Biochemist: The target is the bacterial manganese transport regulator: MEKMSPSHEDYLEAMVELGGTADAAIRSVDVAAKLGVSKASVNKAMSVLKEKGLAEQPYYGDITLTQEGYEYGRAVLDRHQMLFLFLSKALGIPEEQANKEACLMEHAISDESMKKWEAYIKSLDL

The starting minibinder is: SEERRRREEEQRLGRELAALLREVARLLLEMLGNYAKDDITEDVDPELRAEFERFGREEDRGYIALAASLRARAAAIEERLRREEAEQ

Backbone model:
Amino acid sequence: MEKMSPSHEDYLEAMVELGGTADAAIRSVDVAAKLGVSKASVNKAMSVLKEKGLAEQPYYGDITLTQEGYEYGRAVLDRHQMLFLFLSKALGIPEEQANKEACLMEHAISDESMKKWEAYIKSLDL
Amino acid sequence: SEERRRREEEQRLGRELAALLREVARLLLEMLGNYAKDDITEDVDPELRAEFERFGREEDRGYIALAASLRARAAAIEERLRREEAEQ
Repeated sequence: MEKMSPSHEDYLEAMVELGGTADAAIRSVDVAAKLGVSKASVNKAMSVLKEKGLAEQPYYGDITLTQEGYEYGRAVLDRHQMLFLFLSKALGIPEEQANKEACLMEHAISDESMKKWEAYIKSLDL
Repeated sequence: SEERRRREEEQRLGRELAALLREVARLLLEMLGNYAKDDITEDVDPELRAEFERFGREEDRGYIALAASLRARAAAIEERLRREEAEQ
């Protein structure tokens, strides 16, 4: 199980949020806008993601996610959404702050810890 | 007896939450301390390198602040539980 850096996990998450799949391409300019980075930064991240077999880029700059890339990004996004719900609804943390915290927590939380969080959240019957 | 079961479950969930918060705080700091290398540094456009470096610095501060906040929340829960146990 090879873990990507937090930065690259953010790219995969953003690509999933933009609707990227193996059959649905997204534009690199939209990724850049969503993350607040330059197109050059997106291109550099794409080099790593392509090397790891997580994303592909047709000659004209459209981005698609491989099956593995989609599953990875989907898992990060699902983790973010679950943590955000807990922080905002269960702890009452303002949504802007809850989103910032979820964005950071999603990269550090282990699979084992996430299972415990999921069970805890379910017990709250949100 | 149903009220006692509810109270005991809420106390158990509180202990579990505090433990989860402390575990995440530890993992955040471990990730920061174990961060071996950034993405790239050599042979890149200076402007691009500066952008990566700024992004990384802000993220580091965020992890540290979050870890501290999670620990404080865990401590507050633990204090509440001690008070509740003293009432029994």

Structural biologist: All the structures and outcomes here are computed predictions, not laboratory measurements.

Biochemist: Would Leu66 to Ser in the binder count as an affinity-maturing mutation?

Structural biologist: No, it sharply erodes predicted affinity. Leu66, on the binder's second helix, rests against the target's Glu101 and Leu104, and with serine the binder cannot be placed reliably. A small polar side chain probably leaves that patch uncovered. The start remains our working design.

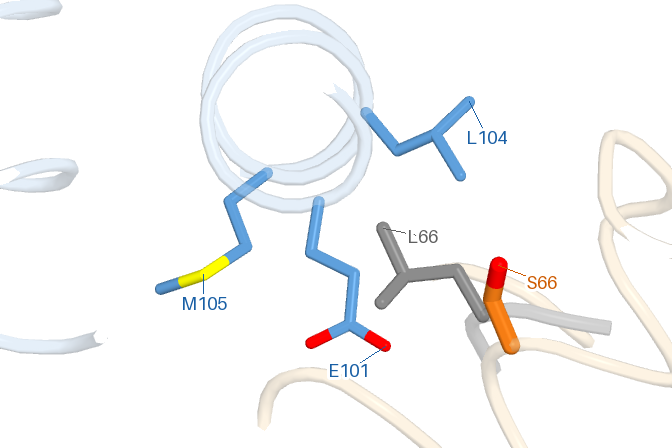
Leu66 to Ser, with the old side chain gray, the new one orange, and target Glu101, Leu104 and Met105 blue. Only one of the repeated predictions is pictured each time, with dashes for its possible hydrogen bonds; a bond that most other predictions lack is treated as absent in the text.

Biochemist: After Val24 to Thr and Asn34 to Thr, how well does it bind?

Structural biologist: Much better, by prediction. On the first helix, Val24 touches target Met105 and Trp117. The similarly sized threonine keeps Met105, adds Ile109 and hydrogen-bonds to Trp117, though binder Glu51 loses its bond to the backbone of target Ser38. Loop position 34 has no stable contact either way, so Thr24 is the likelier cause, but neither is tested alone. Both are carried forward.

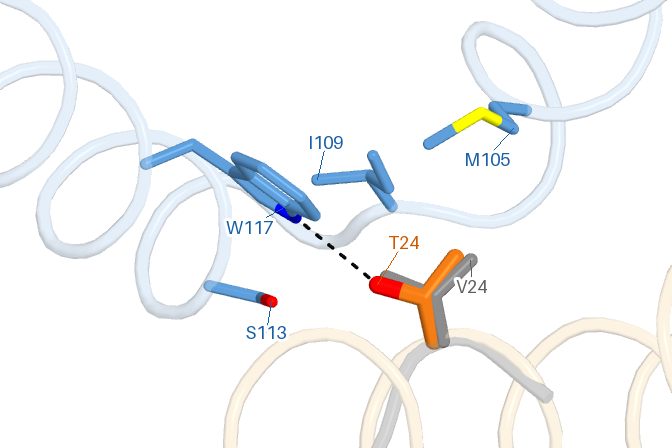
Val24 to Thr, with target Met105, Ile109 and Trp117.

Biochemist: What is the expected effect of Leu21 to Trp with Thr24 to Met?

Structural biologist: Essentially no change in predicted binding. Leu21 touches only target Trp117, while tryptophan also reaches Phe86, Leu91 and Met105. Met24 keeps threonine's neighbours but loses the hydrogen bond, and binder Glu23 loses its bond to target Ser113. Gains and losses may cancel, and neither mutation is kept.

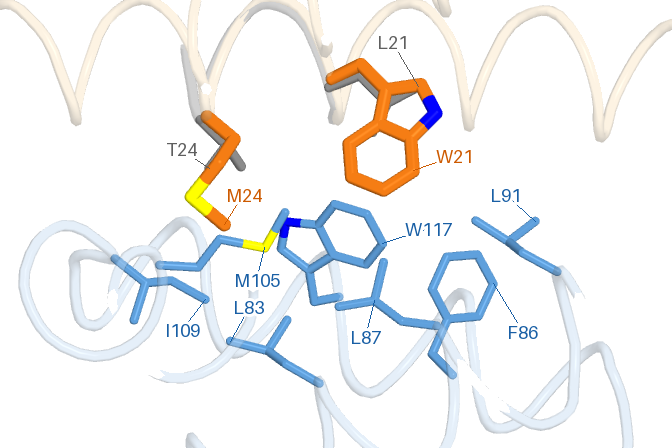
Leu21 to Trp and Thr24 to Met, with target Phe86, Leu91, Met105 and Trp117.

Biochemist: Do Leu17 to Ile and Phe52 to Glu weaken or strengthen the grip?

Structural biologist: They greatly weaken the modelled grip. Leu17 lies against target Phe86, Trp117 and Tyr120, whereas isoleucine, branching nearer the backbone, holds only Tyr120. Glu52 stays against target Lys44 and adds a salt bridge. The lost aromatic packing may outweigh that bridge, though either mutation could be responsible. Both are dropped.

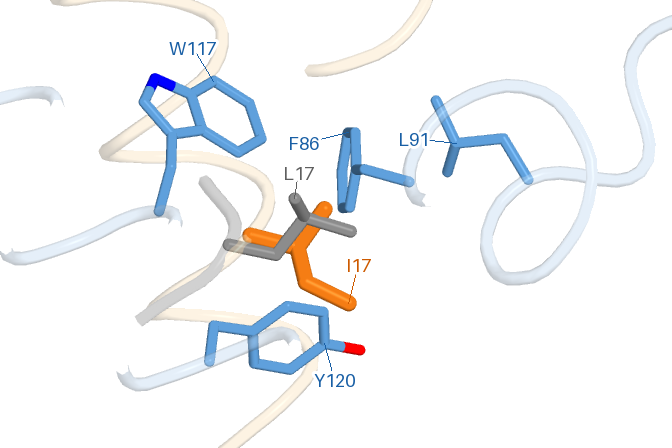
Leu17 to Ile, with target Phe86, Trp117 and Tyr120.

Biochemist: Is binding worse or better with Glu16 to Trp and Tyr63 to Ile?

Structural biologist: Neither, according to the prediction. Trp16 extends glutamate's contact with target Tyr120 to Ala119 and Ser123, and Ile63 meets target Leu104 as tyrosine does. The broader coverage brings no net benefit, so the working design stands.

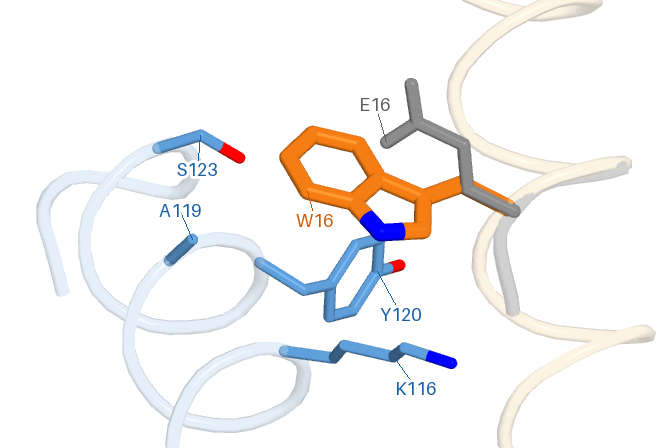
Glu16 to Trp, with target Ala119, Tyr120 and Ser123.

Biochemist: Does Leu20 to Asp weaken or strengthen binding?

Structural biologist: It severely weakens predicted binding. Leu20 nestles among target Lys116, Trp117 and Tyr120, and with aspartate no convincing complex emerges. Burying a charge against aromatic rings probably costs more than the nearby lysine can repay. Leucine stays.

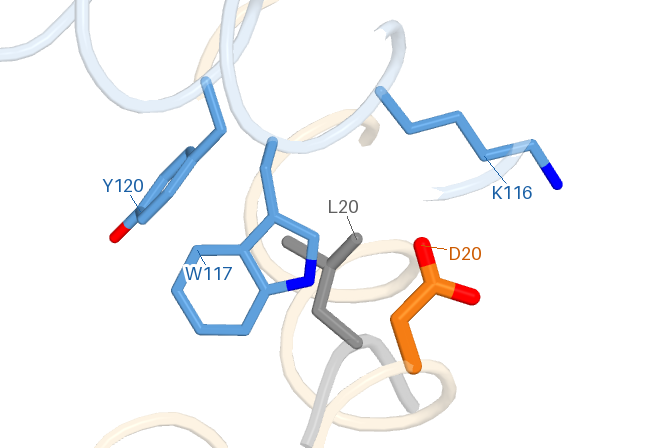
Leu20 to Asp, with target Lys116, Trp117 and Tyr120.

Biochemist: Would Thr24 to Tyr with Leu66 to Met mature affinity?

Structural biologist: No, computed affinity falls steeply. The docking becomes too uncertain to show what replaces Thr24's bond to target Trp117 or Leu66's contact with target Glu101 and Leu104. Tyrosine may be too bulky here, but methionine could share the blame. We keep neither.

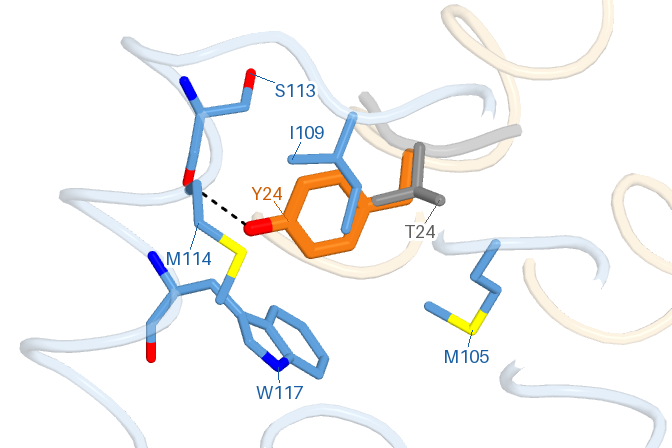
Thr24 to Tyr, with target Met105, Ile109 and Trp117.

Biochemist: How well does it bind after Phe52 to Leu?

Structural biologist: It is predicted to bind better. On the second helix, Phe52 leans on target Lys44, while leucine only grazes Ser41. The new contacts arise elsewhere: binder Leu28 meets target Leu104, binder Tyr35 meets target Ser7, and binder Asp39 hydrogen-bonds to target His8. The smaller side chain may let its surroundings settle closer. This candidate becomes the working design.

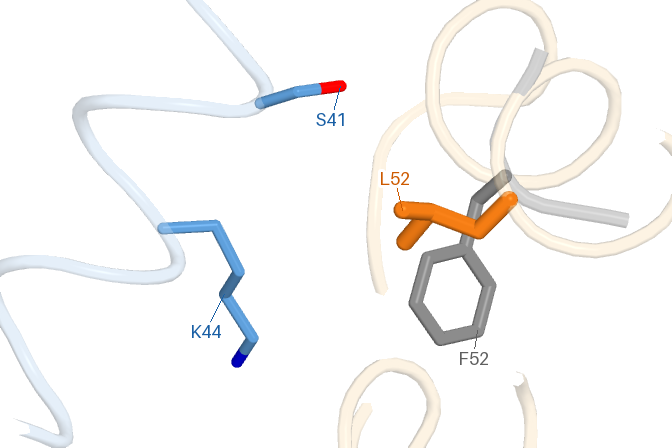
Phe52 to Leu, with target Ser41 and Lys44.

Biochemist: What should we expect from Leu27 to Trp?

Structural biologist: It is expected to diminish binding greatly. Leu27, on the first helix, touches target Ala108. Tryptophan adds Ser110 and a hydrogen bond to Ser113, but the contacts just gained by binder Leu28, Tyr35 and Asp39 disappear. Its large ring system may unseat them, so it is not kept.

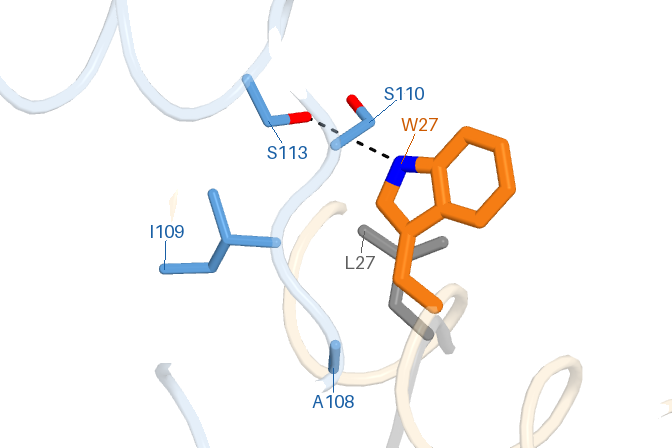
Leu27 to Trp, with target Ala108, Ser110 and Ser113.

Biochemist: Do Leu21 to Phe and Leu27 to Tyr loosen or tighten the grip?

Structural biologist: They tighten the predicted grip. Phe21 retains target Trp117 and reaches Phe86, joining an aromatic cluster. Tyr27 retains target Ala108, adds Ser113 and hydrogen-bonds to Ser110. This candidate alone cannot divide the credit, and both enter the working design.

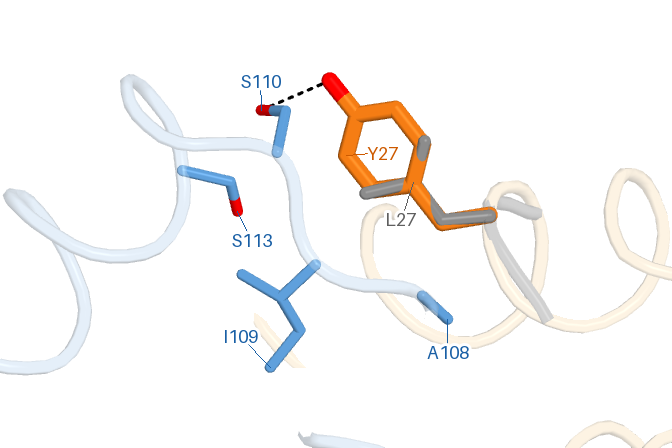
Leu27 to Tyr, with target Ala108, Ser110 and Ser113.

Biochemist: Is binding worse or better with Tyr27 to Leu?

Structural biologist: Predicted binding is about the same. Leucine keeps target Ala108 and gives up the serines. Since Phe21 is still present, it appears to account for the preceding gain. The working design retains Tyr27.

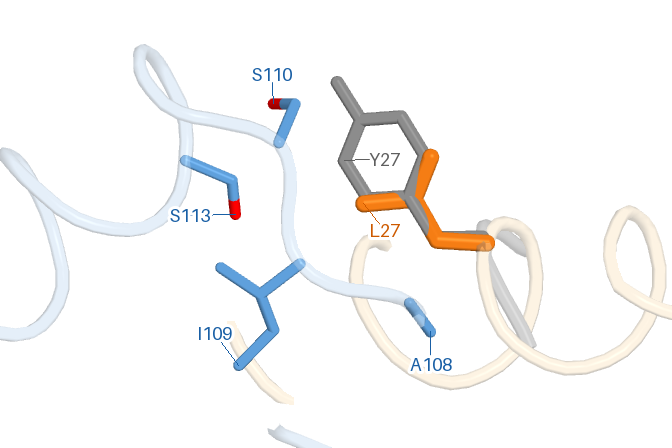
Tyr27 to Leu, with target Ala108, Ser110 and Ser113.

Biochemist: Does Asp39 to Glu weaken or strengthen binding?

Structural biologist: Neither, computed binding holds steady. In the binder's loop, Asp39 hydrogen-bonds to target His8 and touches Lys44. The longer glutamate bonds to Ser7 instead and lies against His8, Lys44 and Ala45. It looks like an even exchange, and aspartate stays.

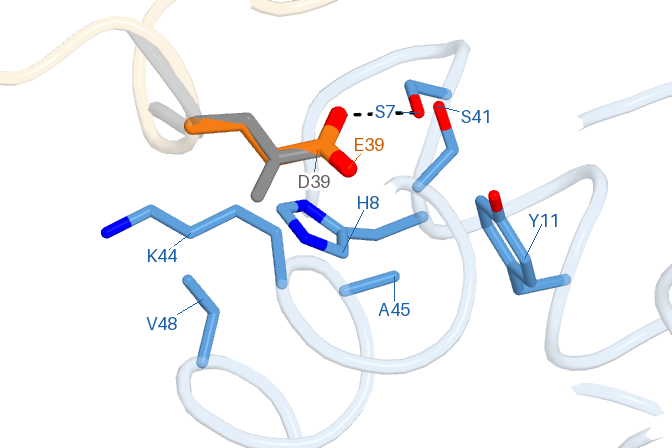
Asp39 to Glu, with target Ser7, His8, Lys44 and Ala45.

Biochemist: Would Glu16 to Val mature affinity?

Structural biologist: No, predicted affinity stays flat. Both side chains touch target Tyr120. With tryptophan also tolerated in an earlier pair, this position seems to care little about charge or size. Glu16 remains.

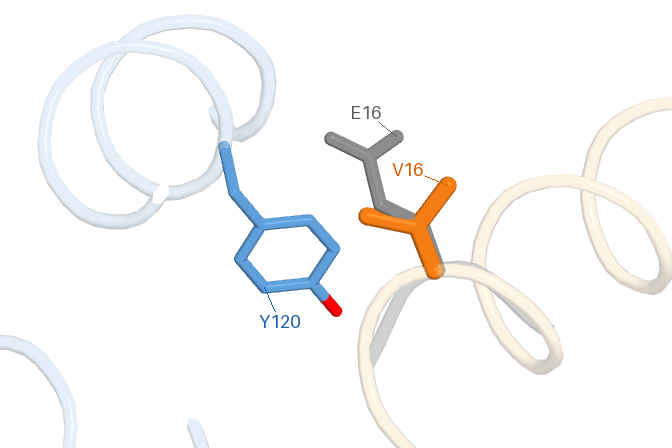
Glu16 to Val, with target Tyr120.

Biochemist: After Leu28 to Phe and Asp39 to Glu, how well does it bind?

Structural biologist: Far less well, in the prediction. Leu28 sits against target Leu104 and Ala108, and phenylalanine trades Leu104 for Met105 and Ile109. The binder shifts: its Thr24 loses those same target residues, its Phe21 loses target Phe86, and its Glu39 has no lasting contact. Glu39 alone is neutral, which suggests crowding by Phe28. Neither is kept.

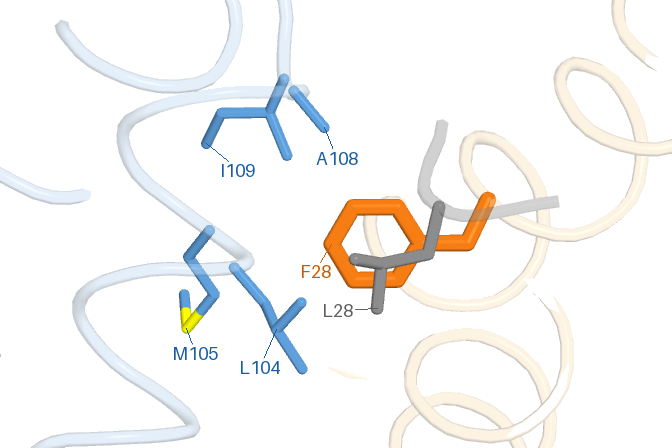
Leu28 to Phe, with target Leu104, Met105, Ala108 and Ile109.

Biochemist: What is the expected effect of Leu13 to Arg with Phe55 to Arg?

Structural biologist: No real change in binding is expected. Leu13 packs against target Tyr120 and bonds to it through the backbone, while arginine merely brushes it. Arg55 keeps phenylalanine's contact with target Val37 and hydrogen-bonds to the target backbone at Leu35 and Gly36. Binder Arg73 also loses its salt bridge to target Glu101. These changes may offset one another, and the working design stands.

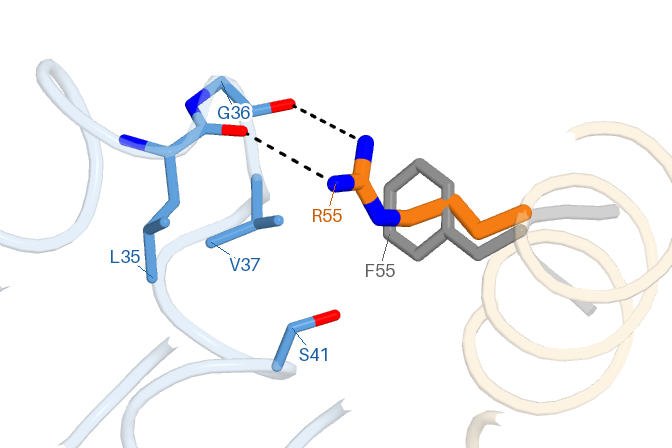
Phe55 to Arg, with target Leu35, Gly36 and Val37.

Biochemist: Does Tyr27 to Ala weaken or strengthen the grip?

Structural biologist: The modelled grip is essentially unchanged. Alanine still touches target Ala108, so tyrosine's reach to Ser110 and Ser113 again looks dispensable. With nothing gained, Tyr27 stays.

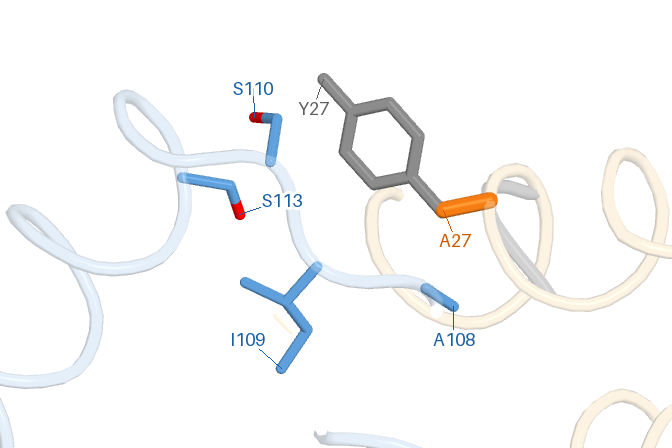
Tyr27 to Ala, with target Ala108, Ser110 and Ser113.

Biochemist: Is binding worse or better with Glu23 to Tyr?

Structural biologist: It is predicted to be far worse. Glu23, on the first helix, hydrogen-bonds to target Ser113 and forms a salt bridge with Lys116. Uncharged tyrosine only rests against Ser113, while binder Phe21 loses target Phe86 and binder Tyr27 loses the serines. The carboxylate probably helps align this helix, and we keep it.

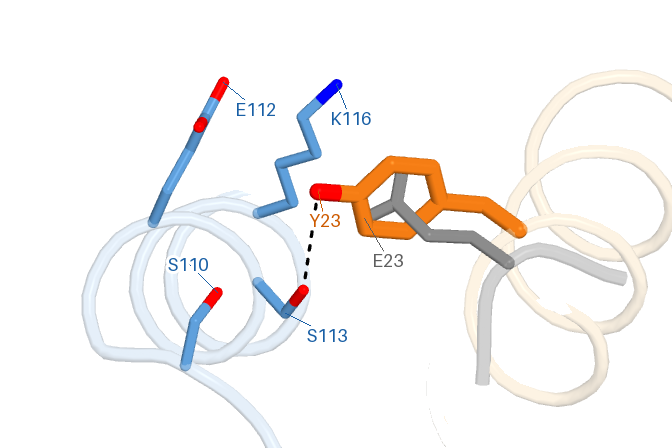
Glu23 to Tyr, with target Ser110, Ser113 and Lys116.

Biochemist: Which candidate is best overall?

Structural biologist: The working design, carrying Leu21 to Phe, Val24 to Thr, Leu27 to Tyr, Asn34 to Thr and Phe52 to Leu. It is predicted to bind far better than the start, with a confidently modelled interface.

Its sequence is: SEERRRREEEQRLGRELAALFRETARYLLEMLGTYAKDDITEDVDPELRAELERFGREEDRGYIALAASLRARAAAIEERLRREEAEQ

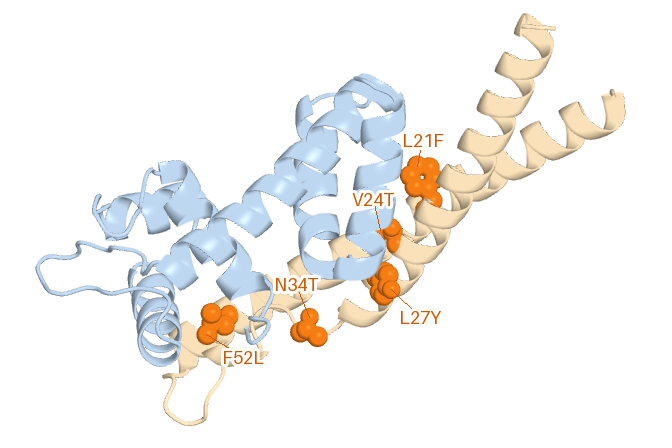
The whole final complex, with the target pale blue, the binder pale orange, and side chains that differ from the start as orange spheres.

Biochemist: So what does this target want from a binder?

Structural biologist: The predictions favor a hydrophobic helix face, with binder Leu17, Leu20 and Phe21 covering target Phe86, Trp117 and Tyr120. Beside it, they favor an acidic Glu23 for target Ser113 and Lys116, and a compact, hydrogen-bonding Thr24 for target Trp117. Leucines at binder positions 28 and 66 suit the patch around target Leu104, and leucine is preferred to phenylalanine at 52. There is latitude at binder position 16, either acid serves at 39, and alanine, leucine or tyrosine serves at 27.

In the binder, the predictions argue against aspartate at 20, serine at 66, tyrosine at 23, tryptophan at 27 and probably phenylalanine at 28. The pairs Ile17 with Glu52 and Tyr24 with Met66 are also disfavored. A larger side chain appears to help only when its new contacts leave the rest of the interface in place.